A binder for this site on the Nif11 domain-containing protein from Spirochaeta isovalerica has to cover hydrophobic side chains spread over several helices and a loop, while accommodating the charged and polar groups beside them, which are costly to strip of water.

The target sequence is: MKNFIDFIIDAAKDSKLSDEFSSHVNESSHQTISSWFKEKGYDVHENECKKIIDNKDSLSSKNLGLYPY

The starting design, an 86-residue minibinder, is: SSKYAEKFAAEIKKIIDENAPKEIAKELVKALKKYAGKLSKKELDALNNGIWIELLVKADEEEDPEKKKQLNDAVKKVDAAFAALD

Structure prediction before any mutation:
């Protein structure tokens, strides 16, 4: 089963996946994001999704490939 | 390239899963030094994000206060190592 690190690598190669993730991080609950990950084939649990949302500004400030620019 | 990014990602997962909290930062920094020259800044930033989230989650799940502290310290040490590449 793919985890969040696997997702990060896949999203760096797939702009559609990256854009969907960015939209979810900005607009969706951690429950919704976890269900979205599962639908895409990634095992990223609700507590991980909560950490991602809670830290999105720090993650963005590092010029990450998932949050352009 | 993406080939080296996948290899580093696999090594990161192994290091986090197989090492005691007090050893994780050292092993991740060692692996980072092995791969850093082979990866783009975009790939390095993405992998730093992945490590950061995984270790924070692991720290939250850890019940032993000393191990929880070691995991939170590892987040800081690894993030500093990635920043030093810039």
């Amino acid at each position: 089963m793919k985890n969040f690190i696997d997702f990060i690598i896949d999203a760096a190669k797939d702009s559609k996946l990256s854009d969907e993730f960015s939209s979810h991080v900005n607009e969706s609950s951690h429950q919704t994001i976890s269900s979205w990950f599962k639908e895409k084939g990634y095992d990223v649990h609700e507590n991980e999704c909560k950490k991602i949302i809670d830290n999105k500004d720090s993650l963005s400030s590092k010029n990450l490939g998932l949050y352009p620019y | 390239s993406s080939k080296y990014a996948e290899k580093f990602a696999a090594e990161i997962k192994k290091i986090i899963d197989e090492n005691a909290p007090k050893e994780i930062a050292k092993e991740l920094v060692k692996a980072l030094k092995k791969y850093a020259g082979k990866l783009s800044k975009k790939e390095l930033d993405a992998l730093n994000n992945g490590i950061w989230i995984e270790l924070l989650v692991k720290a939250d799940e850890e019940e032993d206060p000393e191990k929880k502290k070691q995991l939170n310290d590892a987040v800081k040490k690894v993030d500093a190592a990635f920043a030093a590449l810039d």

All structures and binding effects described here are computed predictions, not measurements. The binder starts with its third helix lying along the target, and helices 1 and 4 add salt bridges. Edits always refer to the binder, and each mutant is made from, and compared with, the best design so far.

## Mutant 1: K42H

The binder is changed by K42H, and predicted binding improves. On helix 3, the lysine rests against target G65, whereas the histidine lies against target A12 and hydrogen-bonds to its backbone. That bond, made by a less flexible side chain, may explain the gain. H42 is carried forward.

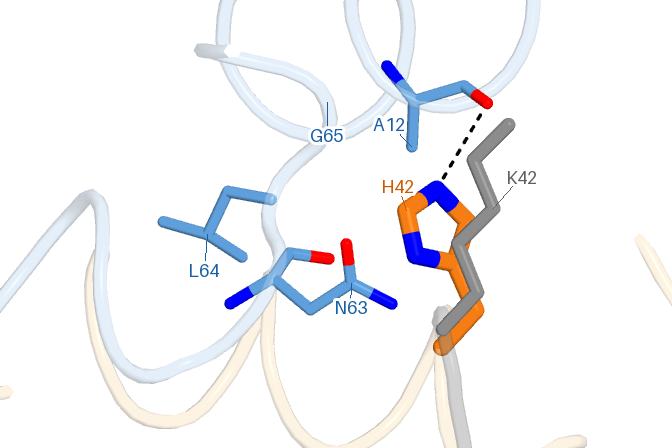
K42H is shown near target A12, N63, L64 and G65, with the old side chain gray, the new one orange and target residues blue. Each close-up shows one of several predicted models, with close polar atoms joined by dashes; the description keeps to bonds found in a majority of the models.

## Mutant 2: K13L, N48K, W52E, I53L

Bearing K13L, N48K, W52E and I53L, the binder is predicted to bind far less strongly. The complex cannot be modelled reliably, so only the old contacts offer clues. Leucine cannot keep binder K13's salt bridge to target D6, and glutamate is a poor substitute for a tryptophan covering target N55, S58 and L59. Either could matter, as could reshaping I53 against target F4, I52 and L59.

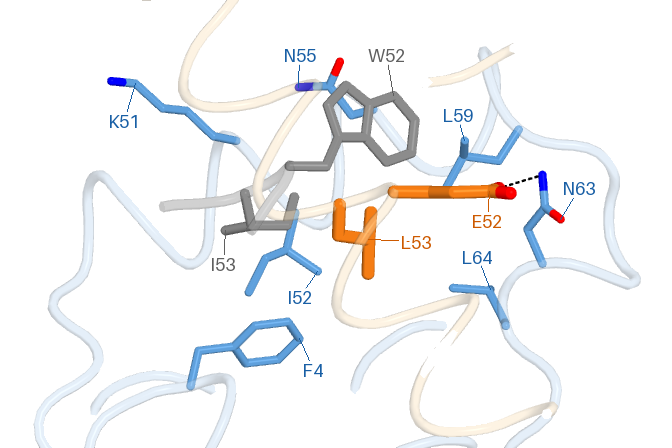
I53L and W52E are shown with target F4, I52, N55 and L59.

## Mutant 3: I16M, L47F, D60N, E61D

Together, I16M, L47F, D60N and E61D greatly weaken predicted binding. Again, no trustworthy bound arrangement emerges. D60N removes the charge that pairs with target K51, E61D shortens a side chain that hydrogen-bonds to target N47, and L47F may crowd target I9. Their effects cannot be separated, and none is kept.

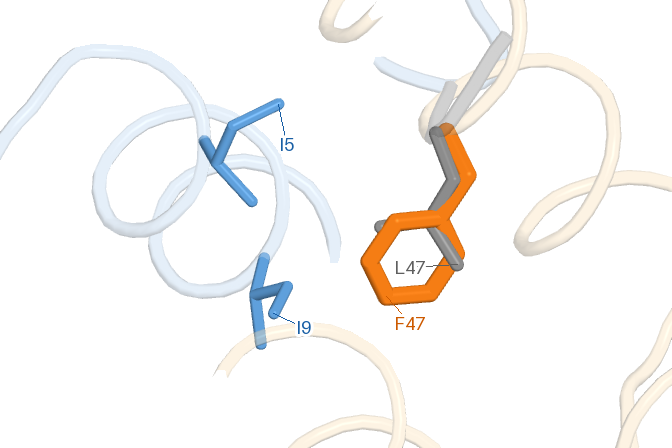
L47F is shown beside target I5 and I9.

## Mutant 4: H42T, D45W, W52L, E54Y

For H42T, D45W, W52L and E54Y, the prediction is a worse binder. W45 spreads along target K62, N63 and L64, but T42 loses the backbone bond to target A12, and L52 reaches only target L59. Y54 removes a negative charge near target E48 but finds no lasting contact. The losses apparently outweigh any benefit, and the set is dropped.

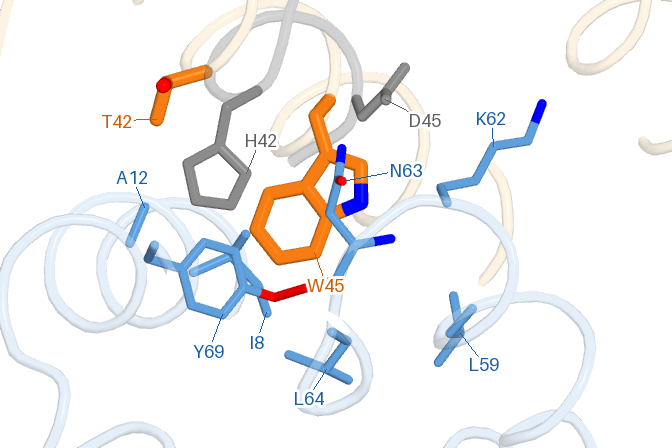
D45W and H42T are shown with target A12, K62, N63 and L64.

## Mutant 5: A46F, G50Y, W52Y

Here the binder carries A46F, G50Y and W52Y, and it far outperforms the best design so far in predicted binding. Where alanine meets only target I8, F46 also reaches target A11, S18, F21 and N63. Y50 covers target F4, I5 and I8, which glycine hardly grazes, while Y52 keeps the tryptophan's partners.

The binder shifts on the target, giving up the salt bridge from its K13 to target D6. Burying hydrophobic surface under the new rings probably more than pays for this, although the edits are not separated here. All three are carried forward.

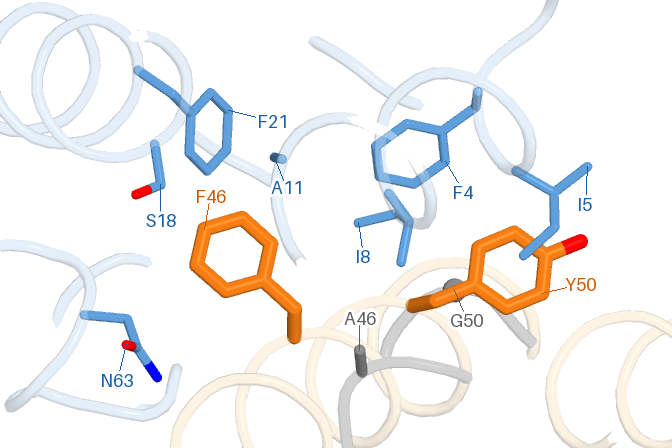
A46F and G50Y are shown with target F4, I5, I8, A11, S18 and F21.

## Mutant 6: N49T

The edit is N49T, and what follows is stronger predicted binding. Asparagine touches target L59 and hydrogen-bonds to the backbone of target S60. Threonine gives up that bond and sits against target L59 and L64, where its methyl group plausibly suits the leucines. Binder D79 also gains a salt bridge to target K62. T49 stays.

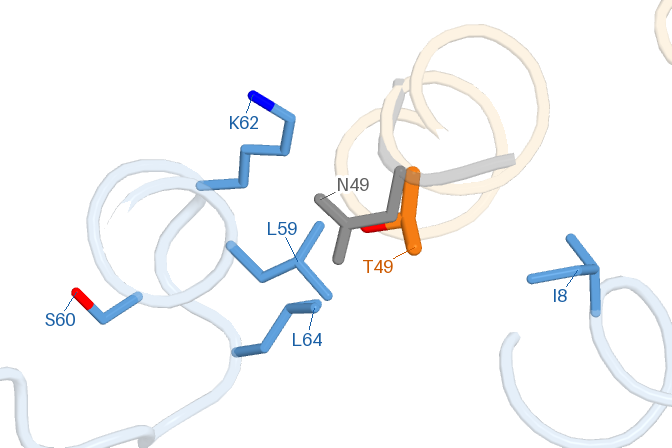
N49T is shown among target L59, S60, K62 and L64.

## Mutant 7: H42K, F46A, Y50G, Y52H

With H42K, F46A, Y50G and Y52H, the binder is expected to bind much more weakly. A46 retains only target I8, and G50 leaves target F4 and I5 almost untouched. H52 merely brushes target N55, losing the hydrogen bond that Y52 now makes to target S58, and K42 lacks the histidine's backbone bond to target A11. Lost aromatic packing is the likeliest cause, and the edits are discarded.

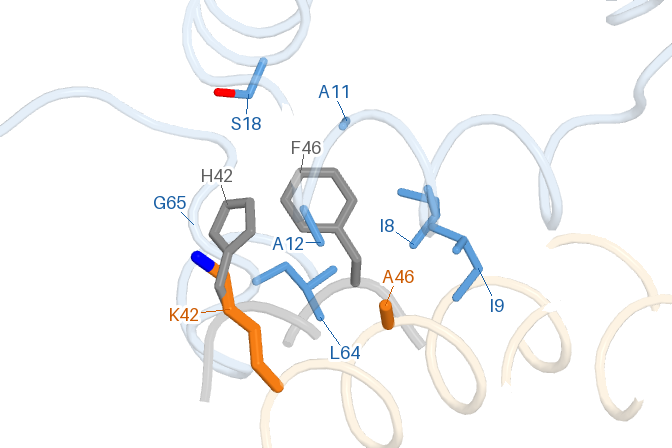
F46A and H42K are shown with target I8, A11, A12 and S18.

## Mutant 8: N48L, T49N, Y52K

N48L, T49N and Y52K sharply weaken modelled binding. K52 bonds to the backbone of target S58 but does not replace the ring's packing against target N55, L59 and K62. N49 lets go of target L64, L48 finds no stable partner, and binder D79 loses its salt bridge. A hydrogen bond alone seems insufficient at position 52, though undoing the favorable threonine probably contributes too.

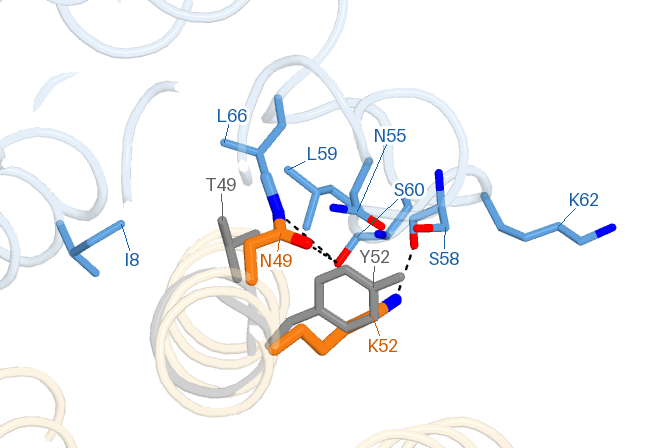
Y52K and T49N are shown with target N55, S58, L59 and K62.

## Mutant 9: I16L, H42K, N48H, E61I

The computed verdict on I16L, H42K, N48H and E61I is a better binder. K42 trades the backbone bond to target A11 for a hydrogen bond to target S18, and H48 gains packing against target L64. Neither L16 nor I61 makes persistent contact, and binder E61's bond to target N47 is lost, so the contacts explain no benefit from those two edits. All four go forward together.

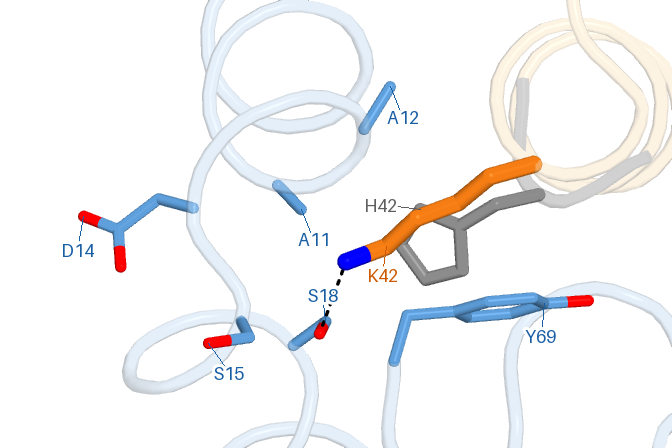
H42K is shown near target A11, A12 and S18.

## Mutant 10: Y50F

Carrying Y50F, the binder roughly matches the best design so far in predicted binding. Both rings cover target F4, I5 and I8, suggesting that the hydroxyl adds little on this nonpolar patch. Y50 remains.

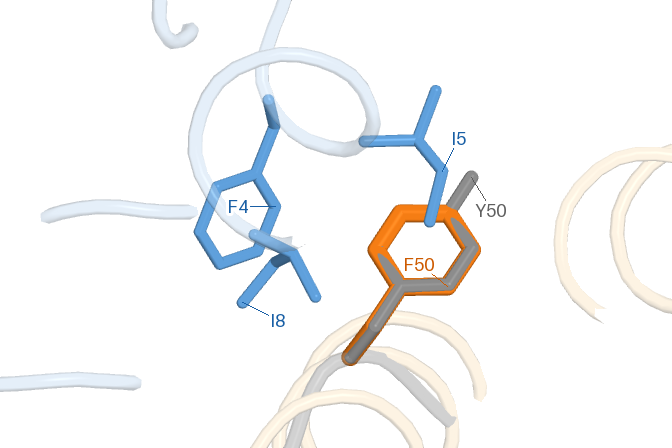
Y50F is shown against target F4, I5 and I8.

## Mutant 11: E6N, A9T, E43Q, F46M

The binder receives E6N, A9T, E43Q and F46M, and predicted binding suffers. Binder positions 6 and 43 remain marginal, and T9 keeps alanine's contacts with target I5 and I9. The clear difference is M46, which holds target I8, A12 and G65 but loses target A11, S18 and F21. A flexible chain probably fills this space less well than a broad ring.

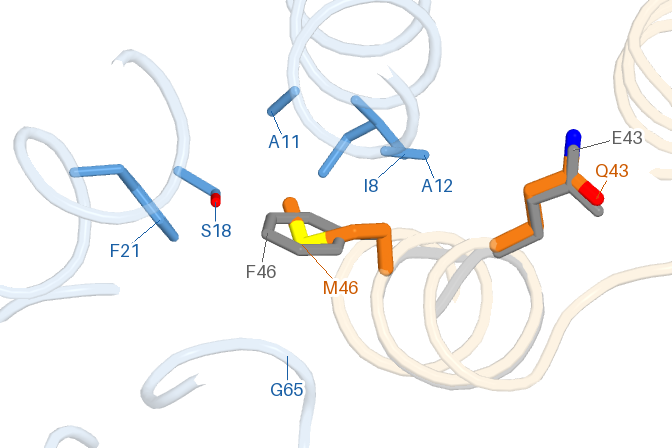
F46M and E43Q are shown with target I8, A11, A12, S18 and F21.

## Mutant 12: K42H

Bearing K42H in this newer background, the binder is predicted to bind less strongly. Histidine bonds to the backbone of target A11 in place of lysine's bond to target S18, and binder Y52 loses its hold on target S58. The same edit helps in mutant 1, where lysine has no such bond to lose, so the preference appears to depend on the surrounding interface. K42 stays.

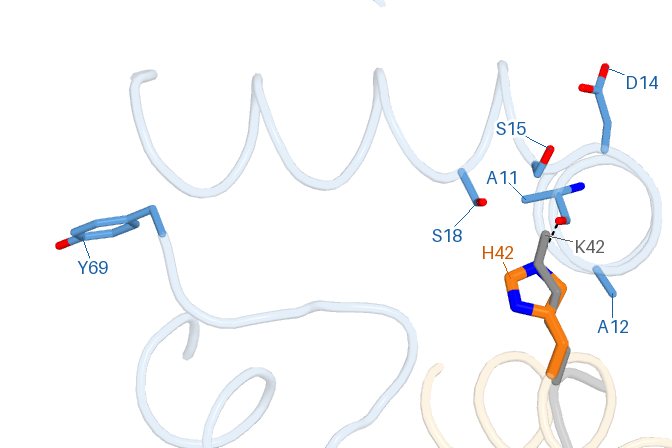
K42H is shown beside target A11, A12, S15 and S18.

## Mutant 13: K42R, Y52H, L56M, V57I

K42R, Y52H, L56M and V57I weaken computed binding by a wide margin. Arginine keeps the bond to target S18 and adds backbone bonds to target A11 and A12, while M56 and I57 keep their predecessors' partners. H52, however, retains only target L59, and binder F46 slips off target F21. Suspicion falls on the smaller ring at 52, as it could in mutant 7, but neither mutant isolates it.

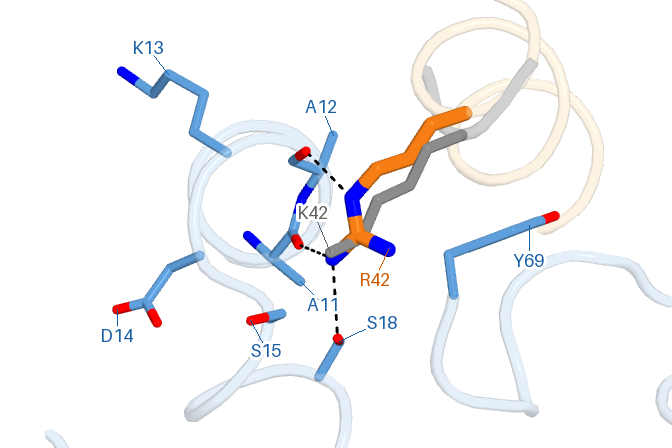
K42R is shown near target A11, A12 and S18.

## Mutant 14: Y50G

For Y50G alone, the prediction is a far worse binder. Without a side chain, the position scarcely reaches target F4, I5 and I8. Binder F46 also loses target F21, and binder K42 its bond to target S18. Alongside Y50F, this argues that the ring is a major anchor, although glycine may also loosen the helix.

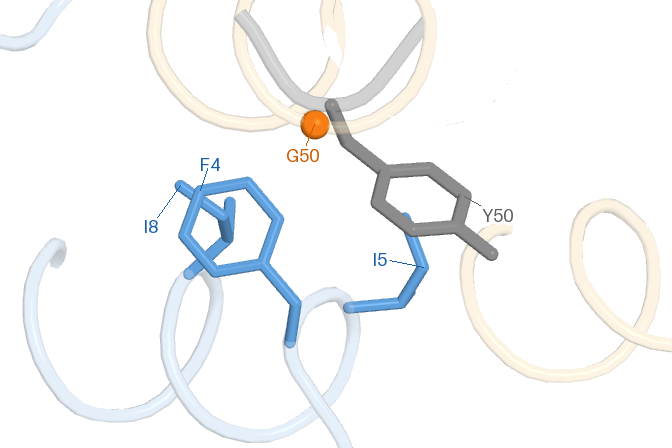
Y50G is shown with target F4, I5 and I8.

## Mutant 15: F46Y, L47S, Y50Q, I53L

This binder carries F46Y, L47S, Y50Q and I53L, and falls far short of the best design so far in predicted binding. Its placement is too uncertain to read new contacts. The original F46, L47 and Y50 all touch target I8, so making them more polar plausibly penalizes burial. I53L also alters the branching against target F4, I52 and L59. None is kept.

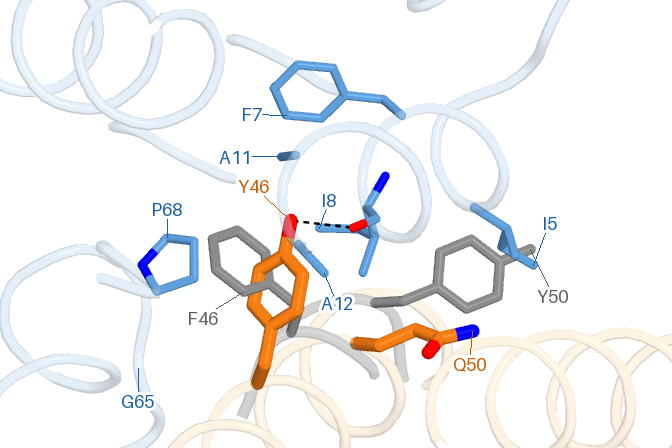
F46Y and Y50Q are shown with target I5, I8, A11 and A12.

## Mutant 16: T49F

The binder is changed by T49F, and predicted binding declines. By now the threonine touches target I8 and L64 and hydrogen-bonds to the latter's backbone. Phenylalanine reaches further, to target F4, F21, I52, L59 and L66, but forfeits that bond. Meanwhile binder F46 loses target F21 and binder Y52 loses target S58, so the ring seems to gain its contacts at its neighbors' expense. T49 stays.

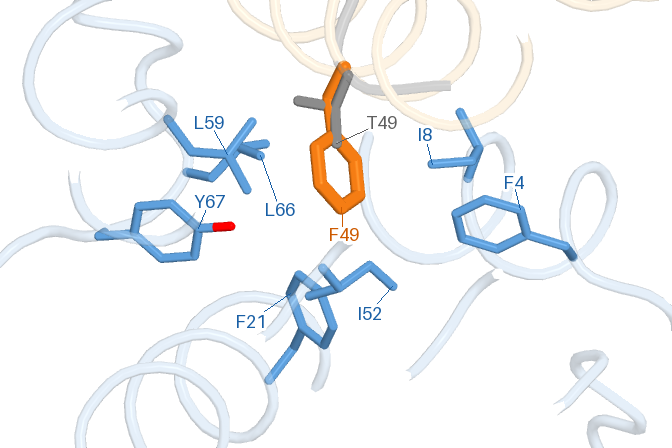
T49F is shown among target F4, I8, F21, I52, L59 and L66.

## The best design and what the target wants

The best design overall is mutant 9, predicted to bind far better than the start. It carries I16L, A46F, N48H, N49T, G50Y, W52Y and E61I, with lysine restored at 42.

Its sequence is: SSKYAEKFAAEIKKILDENAPKEIAKELVKALKKYAGKLSKKELDFLHTYIYIELLVKADIEEDPEKKKQLNDAVKKVDAAFAALD

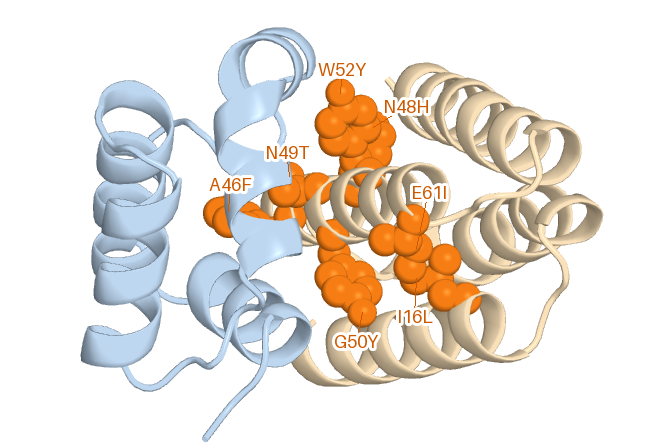
The final complex is shown with the target pale blue, the binder pale orange and side chains that differ from the start as orange spheres.

The predictions favor an interface carried by binder helix 3. Position 50 has the clearest requirement: a ring, tyrosine or phenylalanine, over target F4, I5 and I8. Phenylalanine at 46, reaching from target I8 to F21, and tyrosine at 52, covering target L59 and bonding to target S58, are also favored, though the evidence comes from combined edits. At 49, compact threonine does better than asparagine or phenylalanine. Position 42 seems to reward a hydrogen-bond donor suited to its surroundings, here lysine reaching target S18.

Binder I53, L56 and V57 extend the packing around target K51, while binder D60 and D79 pair with target K51 and K62, although none is tested alone. The predictions argue against shrinking the aromatic anchors, making the hydrophobic face more polar, or adding bulk that gains contacts at one position while disturbing those of its neighbors.